User: The target is a phosphopantetheine-binding protein from Actinomycetes, and its largely helical surface mixes greasy side chains with charges of both signs. How can a nanobody cover such a patch without burying polar groups that have no partner?

Target: MKPHTTDVPETFDALLATLTATAGMEDEELLPDDNLFELGLDSVTLTRLIGQWRAAGVTAPLADFLERPTPEEWWEIVRDSRTGAGAAATG

Starting nanobody: QVQLQESGGGLVQPGGSLRLSCAASGSLSGIVAVGWYRQVPGKERELVATITRRGRTSFADSARGRFTISRGNAKNTVYLQMNNLKPEDTAVYYCWSIEDGEGITDTWGQGTQVTVSS

Structure prediction before any mutation:
Amino acid sequence: MKPHTTDVPETFDALLATLTATAGMEDEELLPDDNLFELGLDSVTLTRLIGQWRAAGVTAPLADFLERPTPEEWWEIVRDSRTGAGAAATG
Amino acid sequence: QVQLQESGGGLVQPGGSLRLSCAASGSLSGIVAVGWYRQVPGKERELVATITRRGRTSFADSARGRFTISRGNAKNTVYLQMNNLKPEDTAVYYCWSIEDGEGITDTWGQGTQVTVSS
Repeated sequence: MKPHTTDVPETFDALLATLTATAGMEDEELLPDDNLFELGLDSVTLTRLIGQWRAAGVTAPLADFLERPTPEEWWEIVRDSRTGAGAAATG
Repeated sequence: QVQLQESGGGLVQPGGSLRLSCAASGSLSGIVAVGWYRQVPGKERELVATITRRGRTSFADSARGRFTISRGNAKNTVYLQMNNLKPEDTAVYYCWSIEDGEGITDTWGQGTQVTVSS
């Protein structure tokens, strides 16, 4: 029920599902090592998603996502930053 | 807030070159990346090139090898150098920036027309 784009994903599969839904790619395969910004995806929509995750407790700066632009890298950032407990490991 | 002003578009023959400029003004300290998109009428906009604050660049396949992107720190200006232009490069080119300040925001310029035709 809750907004599917505002919840911080708790698994990599949930992150992939969120990215495909957010980018309008439900009929397309998103691979863990695809460069999200080189696929021609809507960058505005993707950065809005990052902002929603930040409002929900992800502590990583936007620059981290832009320098590590794949779904698997985004999962690492989100996983490590989500509760603050992992932030010491990413810092 | 950030404002973006593009310049440098125009009409050019195939094989020619143009340099687009994107001048940013306003609250610039939050900018983490600047990029260029293009849009052909009736099609979705597509990313052409980006440059991050740390200088990481990315290019669409159609631009790789022909276009370069660079930043002039003193002017807060980003340049897209387009060489060996082809008719399929005809589009409106938009500058885009993303900012990380009190929240994540993005900004688009007004667009500049590039037309490649003999």

Model: It has to match both shape and charge. All structures and binding outcomes here are a model's predictions, not observations. The starting nanobody has no reliable placement on the target. Each mutant is compared with the parent, the best design so far, and residues are numbered sequentially along each chain, not by an antibody scheme.

User: What do R54K, S58T and I104S do to the nanobody?

Model: This mutant comes out behind in the prediction. Two conservative CDR2 changes accompany the loss of a hydrophobic CDR3 side chain, but neither design docks reliably, so contacts cannot say why.

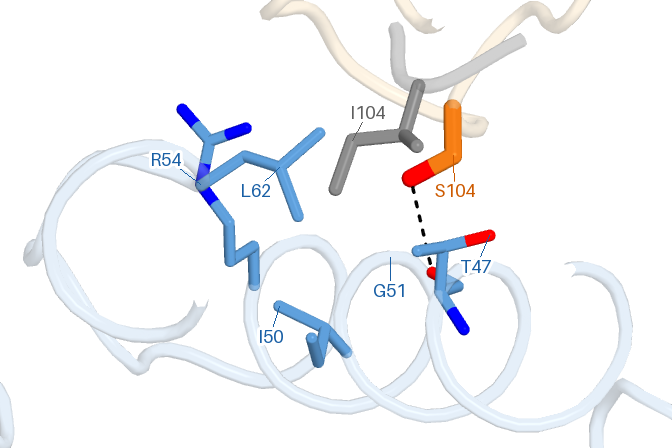
I104S is shown near target Thr47, Ile50 and Leu62, with the old side chain gray, the new one orange and target residues blue. The close-ups each come from a single predicted structure, whose polar contacts are dashed; some don't hold up in repeat predictions, and the text doesn't count them.

User: And R56K, D100T and I104F?

Model: It is expected to be a weaker binder. CDR2 keeps its charge while CDR3 loses an acid and gains a ring, with no dependable pose to interpret.

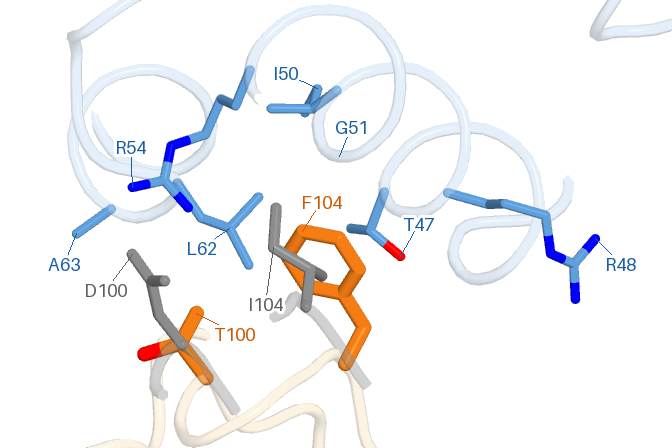
I104F and D100T are shown with target Ile50, Arg54 and Leu62.

User: What about V32I with R56G?

Model: By the model, it is less likely to bind. Glycine may loosen CDR2, but placement remains uncertain, and the larger CDR1 residue could matter too.

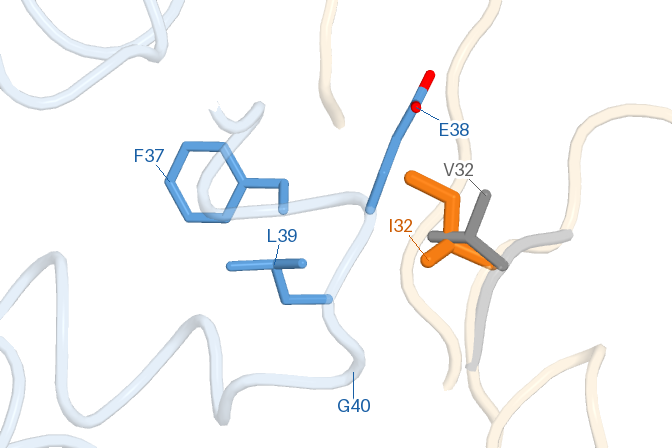
V32I is shown near target Phe37 and Glu38, with the parent laid onto the mutant's pose.

User: How do T52I, I98R and D106N fare?

Model: They fall behind in the prediction. CDR2 loses a hydroxyl and CDR3 becomes more positive, without any trustworthy contacts emerging.

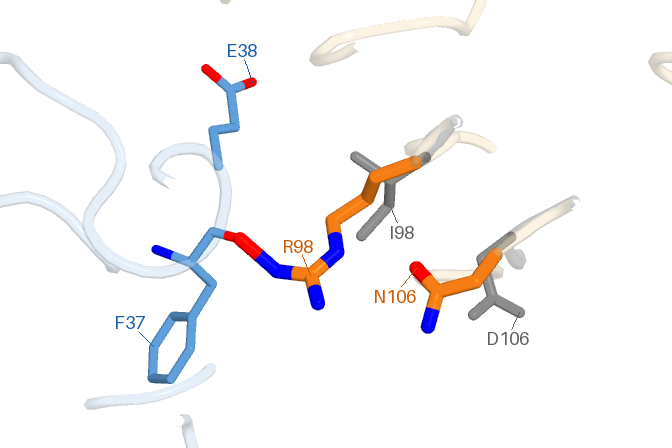
I98R and D106N appear near target Phe37 and Glu38, with the parent overlaid on the mutant's pose.

User: And R54V with I98H?

Model: Weaker binding is expected. A CDR2 charge gives way to a hydrophobic group and CDR3 becomes more polar, but the docking stays unresolved.

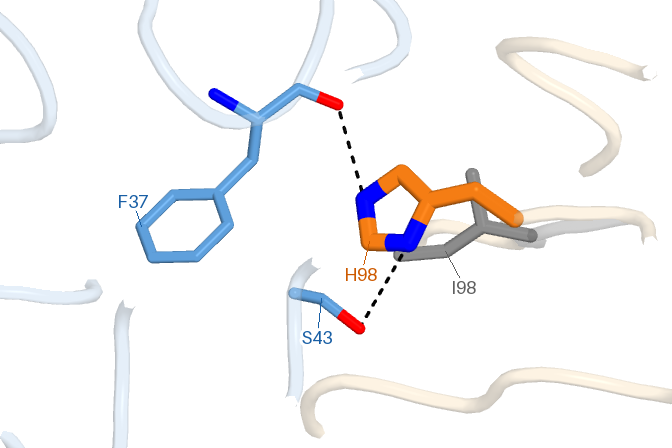
I98H is drawn with target Phe37 and Ser43, the parent superimposed on the mutant's pose.

User: What follows from A33Q, I98G and I104L?

Model: The model makes this mutant less likely to bind. Removing the binder's Ile98 side chain may cost hydrophobic surface, though no settled pose supports that inference.

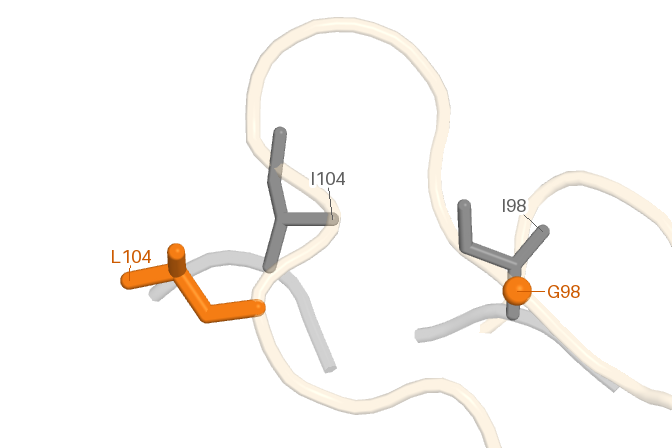
I104L and I98G are shown with the parent laid onto the mutant's pose and no target residue near enough to draw.

User: Suppose A33Q comes with S58D and I98L.

Model: It comes out about level in the prediction, so the parent stays. A defined pose does appear: binder Gln33 rests on target Leu66, and binder Leu98 on target Thr47, Leu62 and Leu66. Binder Asp58 hydrogen-bonds to target Asn35 and lies against target Phe37 and Glu38, where repulsion between the acids may offset any gain.

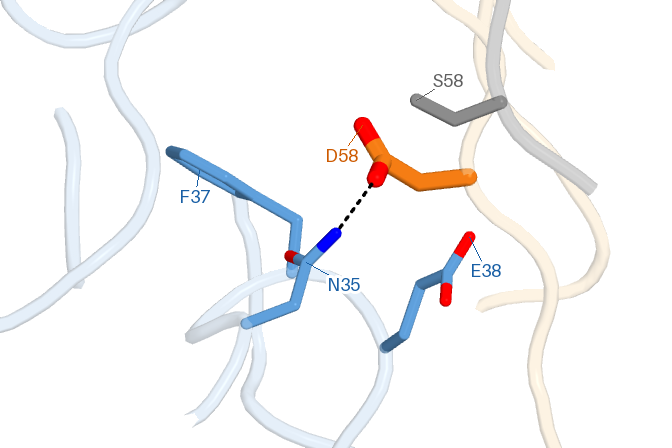
S58D is shown with target Asn35, Phe37 and Glu38.

User: What about S58R and D106K?

Model: The pair comes out behind in the prediction. Both add positive charge, but without a credible pose the cause stays open.

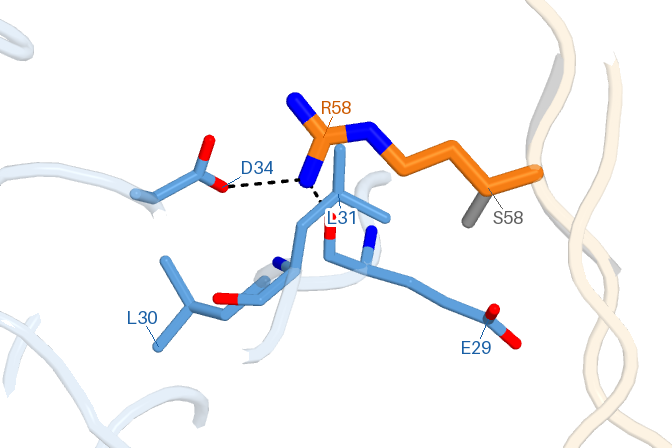
S58R appears near target Glu29, Leu31 and Asp34, with the parent overlaid on the mutant's pose.

User: And A33Y with W96E?

Model: This mutant is expected to be a stronger binder and becomes the parent. Where the start has no settled contacts, binder Tyr33 in CDR1 now lies against target Phe37, Ser43 and Leu66, and binder Glu96 in CDR3 hydrogen-bonds to that serine. The ring plausibly covers hydrophobic surface beyond alanine's reach, though the two changes share the credit.

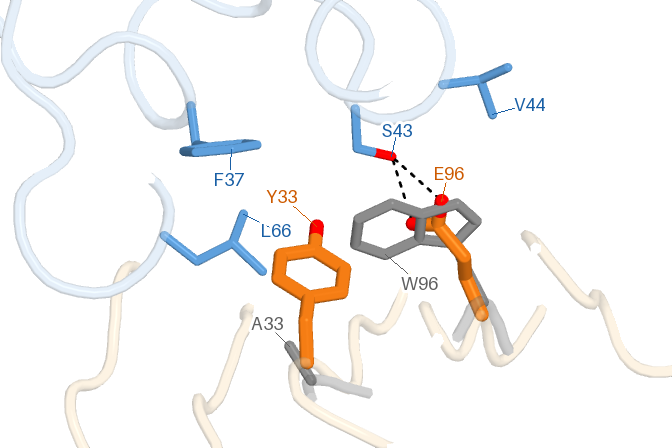
A33Y and W96E are shown with target Phe37, Ser43, Val44 and Leu66.

User: What happens with E96K and D100G?

Model: The modelled interface deteriorates sharply and loses its defined pose. In the parent, Glu96 bonds to target Ser43, while Asp100 forms a salt bridge with target Arg54 and a hydrogen bond to the backbone of target Leu62. Glycine has no side chain to do either job, and the charge reversal may add to the damage.

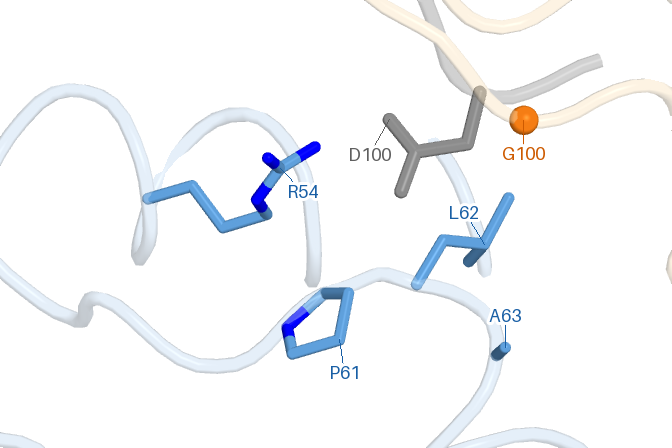
D100G is shown with target Arg54, Pro61, Leu62 and Ala63.

User: How about Y33A, E96W and I98L?

Model: It is predicted to bind more weakly and cannot be placed reliably. This is simply the starting sequence with leucine replacing binder Ile98, which touches target Thr47 in the parent. Leucine apparently cannot make up for undoing the other two changes.

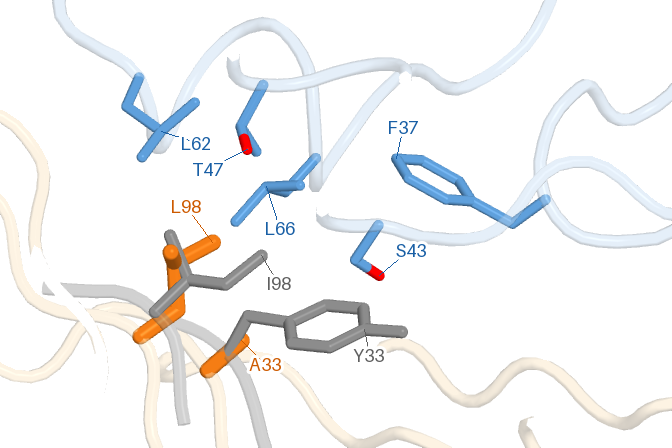
I98L and Y33A are shown with target Phe37, Thr47, Leu62 and Leu66.

User: And Y33A with R56Y?

Model: By the model, it is far less likely to bind, with no clear pose. Besides the Tyr33 ring, the binder loses Arg56, which lies against target Glu67 and Pro69 and hydrogen-bonds to the glutamate's backbone. A neutral ring may suit that acidic spot poorly, but either loss could be responsible.

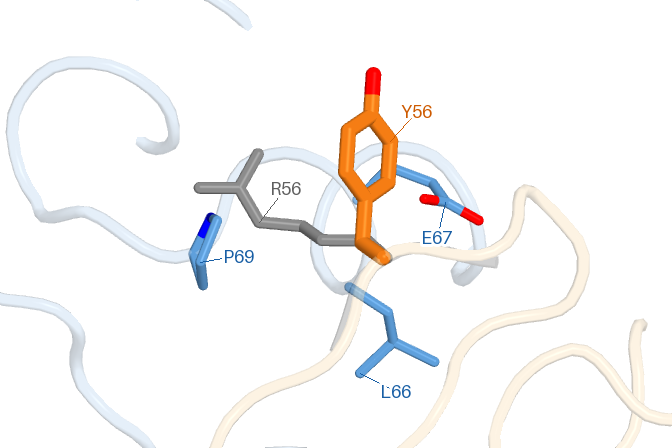
R56Y is shown near target Leu66, Glu67 and Pro69, with the mutant laid onto the parent's pose.

User: What do R54S, E96W and D106E give?

Model: The modelled interface improves, and all three carry forward. Binder Ser54 hydrogen-bonds to target Glu67, which the arginine touched and bonded through its backbone. The restored binder Trp96 trades a hydrogen bond for packing against target Ser43 and Val44. Binder Asp106 only grazed target Val44, whereas glutamate, one carbon longer, reaches a salt bridge with target Arg48.

Neighbours shift too: binder Tyr33 gains target Thr47 and binder Tyr37 bonds to target Asp42, while binder Val32 loses some packing. Added reach and burial may both help, but no change is isolated.

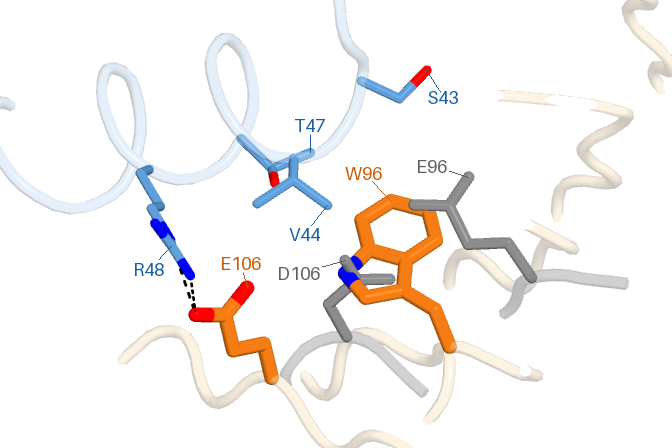
E96W and D106E are shown with target Ser43, Val44, Thr47 and Arg48.

User: And S58Y with I104L?

Model: It comes out ahead in the prediction and becomes the parent. Binder position 58 exchanges a hydrogen bond to the backbone of target Phe37 for a ring lying against target Phe37 and Glu38. Binder Leu104 meets target Ile50, Gly51 and Leu62, just as isoleucine did. Elsewhere, binder Arg56 gains a bond to the backbone of target Leu66, and binder Asp100 stops packing against target Leu62. Aromatic burial is a plausible reason, though leucine's shape may also contribute.

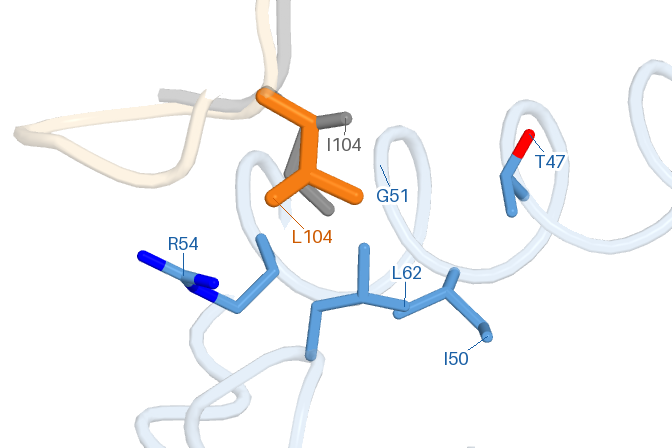
I104L is shown with target Ile50, Gly51 and Leu62.

User: What about Y33H, Y58W and I98N?

Model: A much weaker binder is expected, and its placement becomes uncertain. In the parent, Tyr33 spans target Phe37, Thr47 and Leu66 and bonds to target Ser43, while Ile98 covers target Thr47 and Leu62. Histidine and asparagine may be too small or polar there, and tryptophan may crowd target Phe37.

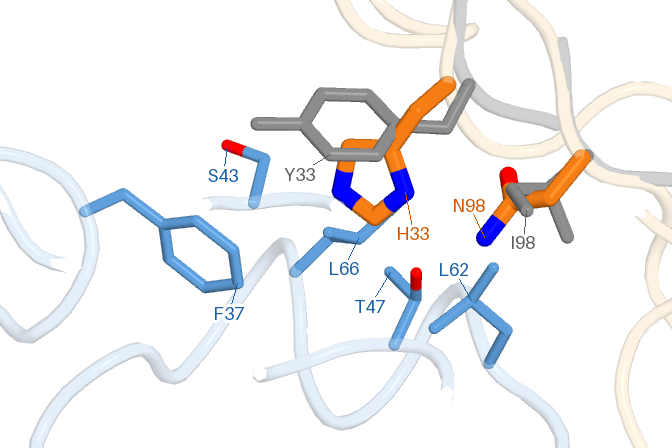
Y33H and I98N appear with target Phe37, Thr47, Leu62 and Leu66, the mutant overlaid on the parent's pose.

User: How do R56E and L104I fare?

Model: They land far behind in the prediction, without a dependable pose. Binder Arg56 forms a salt bridge with target Glu67 in the parent, so glutamate probably turns attraction into repulsion. Isoleucine at binder position 104 docks in earlier parents, making it the lesser suspect.

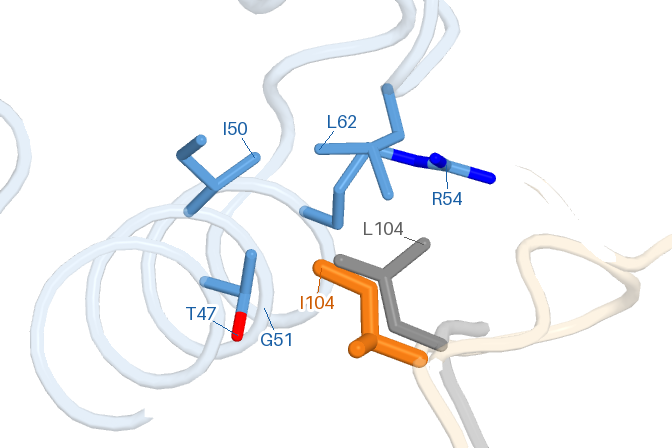
L104I is drawn near target Ile50, Gly51 and Leu62, with the mutant laid onto the parent's pose.

User: And Y33L, Y58S and L104I?

Model: The modelled interface deteriorates greatly, although a pose survives. Of tyrosine's partners, binder Leu33 keeps only target Leu66. Binder Ser58 regains its bond to the backbone of target Phe37 but misses target Glu38, and binder Ile104 loses target Gly51. Since those two changes merely restore the previous parent's residues, the size of the drop suggests that leucine is a poor substitute for Tyr33.

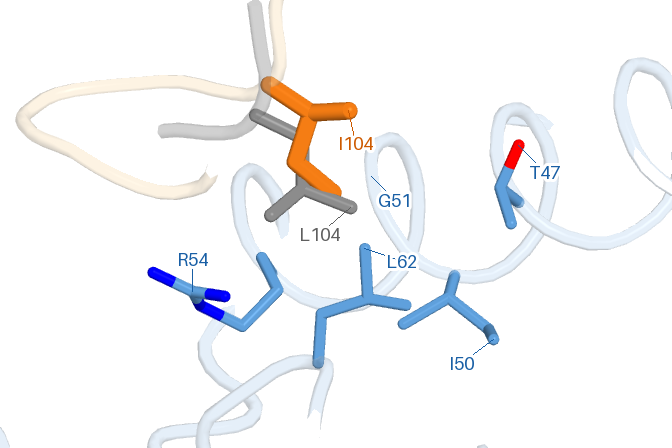
L104I is shown with target Thr47, Ile50, Gly51 and Leu62.

User: What do G101W, E102Q and E106Y do?

Model: This mutant is much less likely to bind, by the model. Binder Gly101 bonds through its backbone to target Arg54, which binder Glu102 just brushes, and neither replacement holds a lasting contact. Binder Tyr106 bonds to the backbone of target Thr47 and Arg48 but forfeits the salt bridge. Removing two acids near these arginines probably hurts, and the loop may need glycine's flexibility.

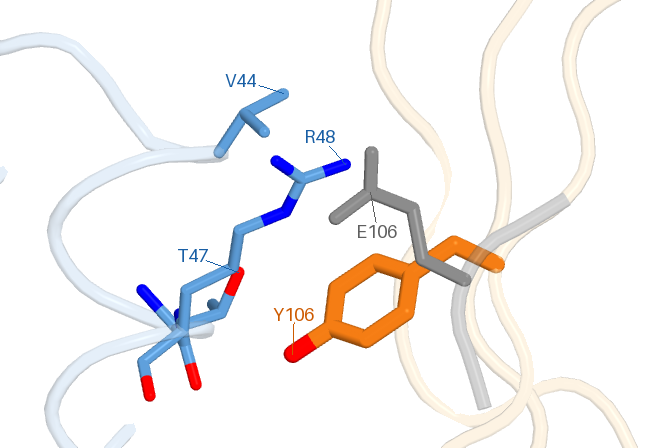
E106Y is shown with target Val44, Thr47 and Arg48.

User: Which design is best overall, and what does this target want?

Model: The best carries A33Y, R54S, S58Y, I104L and D106E: QVQLQESGGGLVQPGGSLRLSCAASGSLSGIVYVGWYRQVPGKERELVATITRSGRTYFADSARGRFTISRGNAKNTVYLQMNNLKPEDTAVYYCWSIEDGEGLTETWGQGTQVTVSS

It comes out far ahead of the start in the prediction, with moderate confidence in its modelled interface.

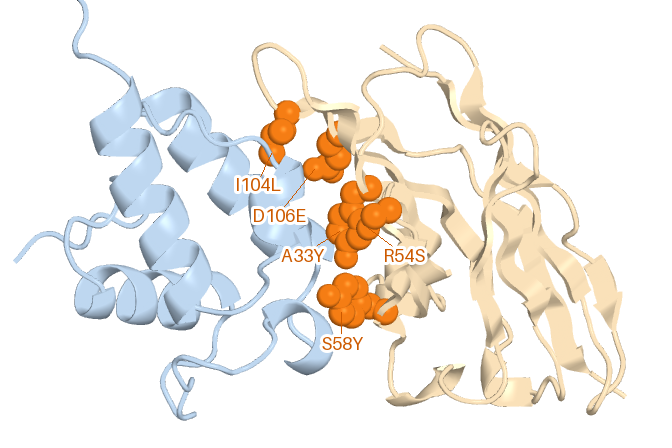
The whole final complex is shown with the target pale blue, the binder pale orange and side chains that differ from the start as orange spheres.

The predictions favor an aromatic and hydrophobic centre. Binder Tyr33 covers the patch around target Phe37 and Leu66, with binder Tyr58 alongside, and binder Trp96 covers target Ser43, Val44 and Thr47. The binder's aliphatic Ile98 and Leu104 meet target Leu62, while its framework Tyr37 and Trp108 rest on target Val44.

Around that centre, they favor complementary polar groups: binder Arg56 and Ser54 for target Glu67, binder Asp100 and the Gly101 backbone for target Arg54, and binder Glu106 for target Arg48. They disfavor shrinking the binder's Tyr33, making its position 98 polar, enlarging its Gly101, or removing or reversing the paired charges. Because every mutant combines changes, each of these single-position preferences remains an inference.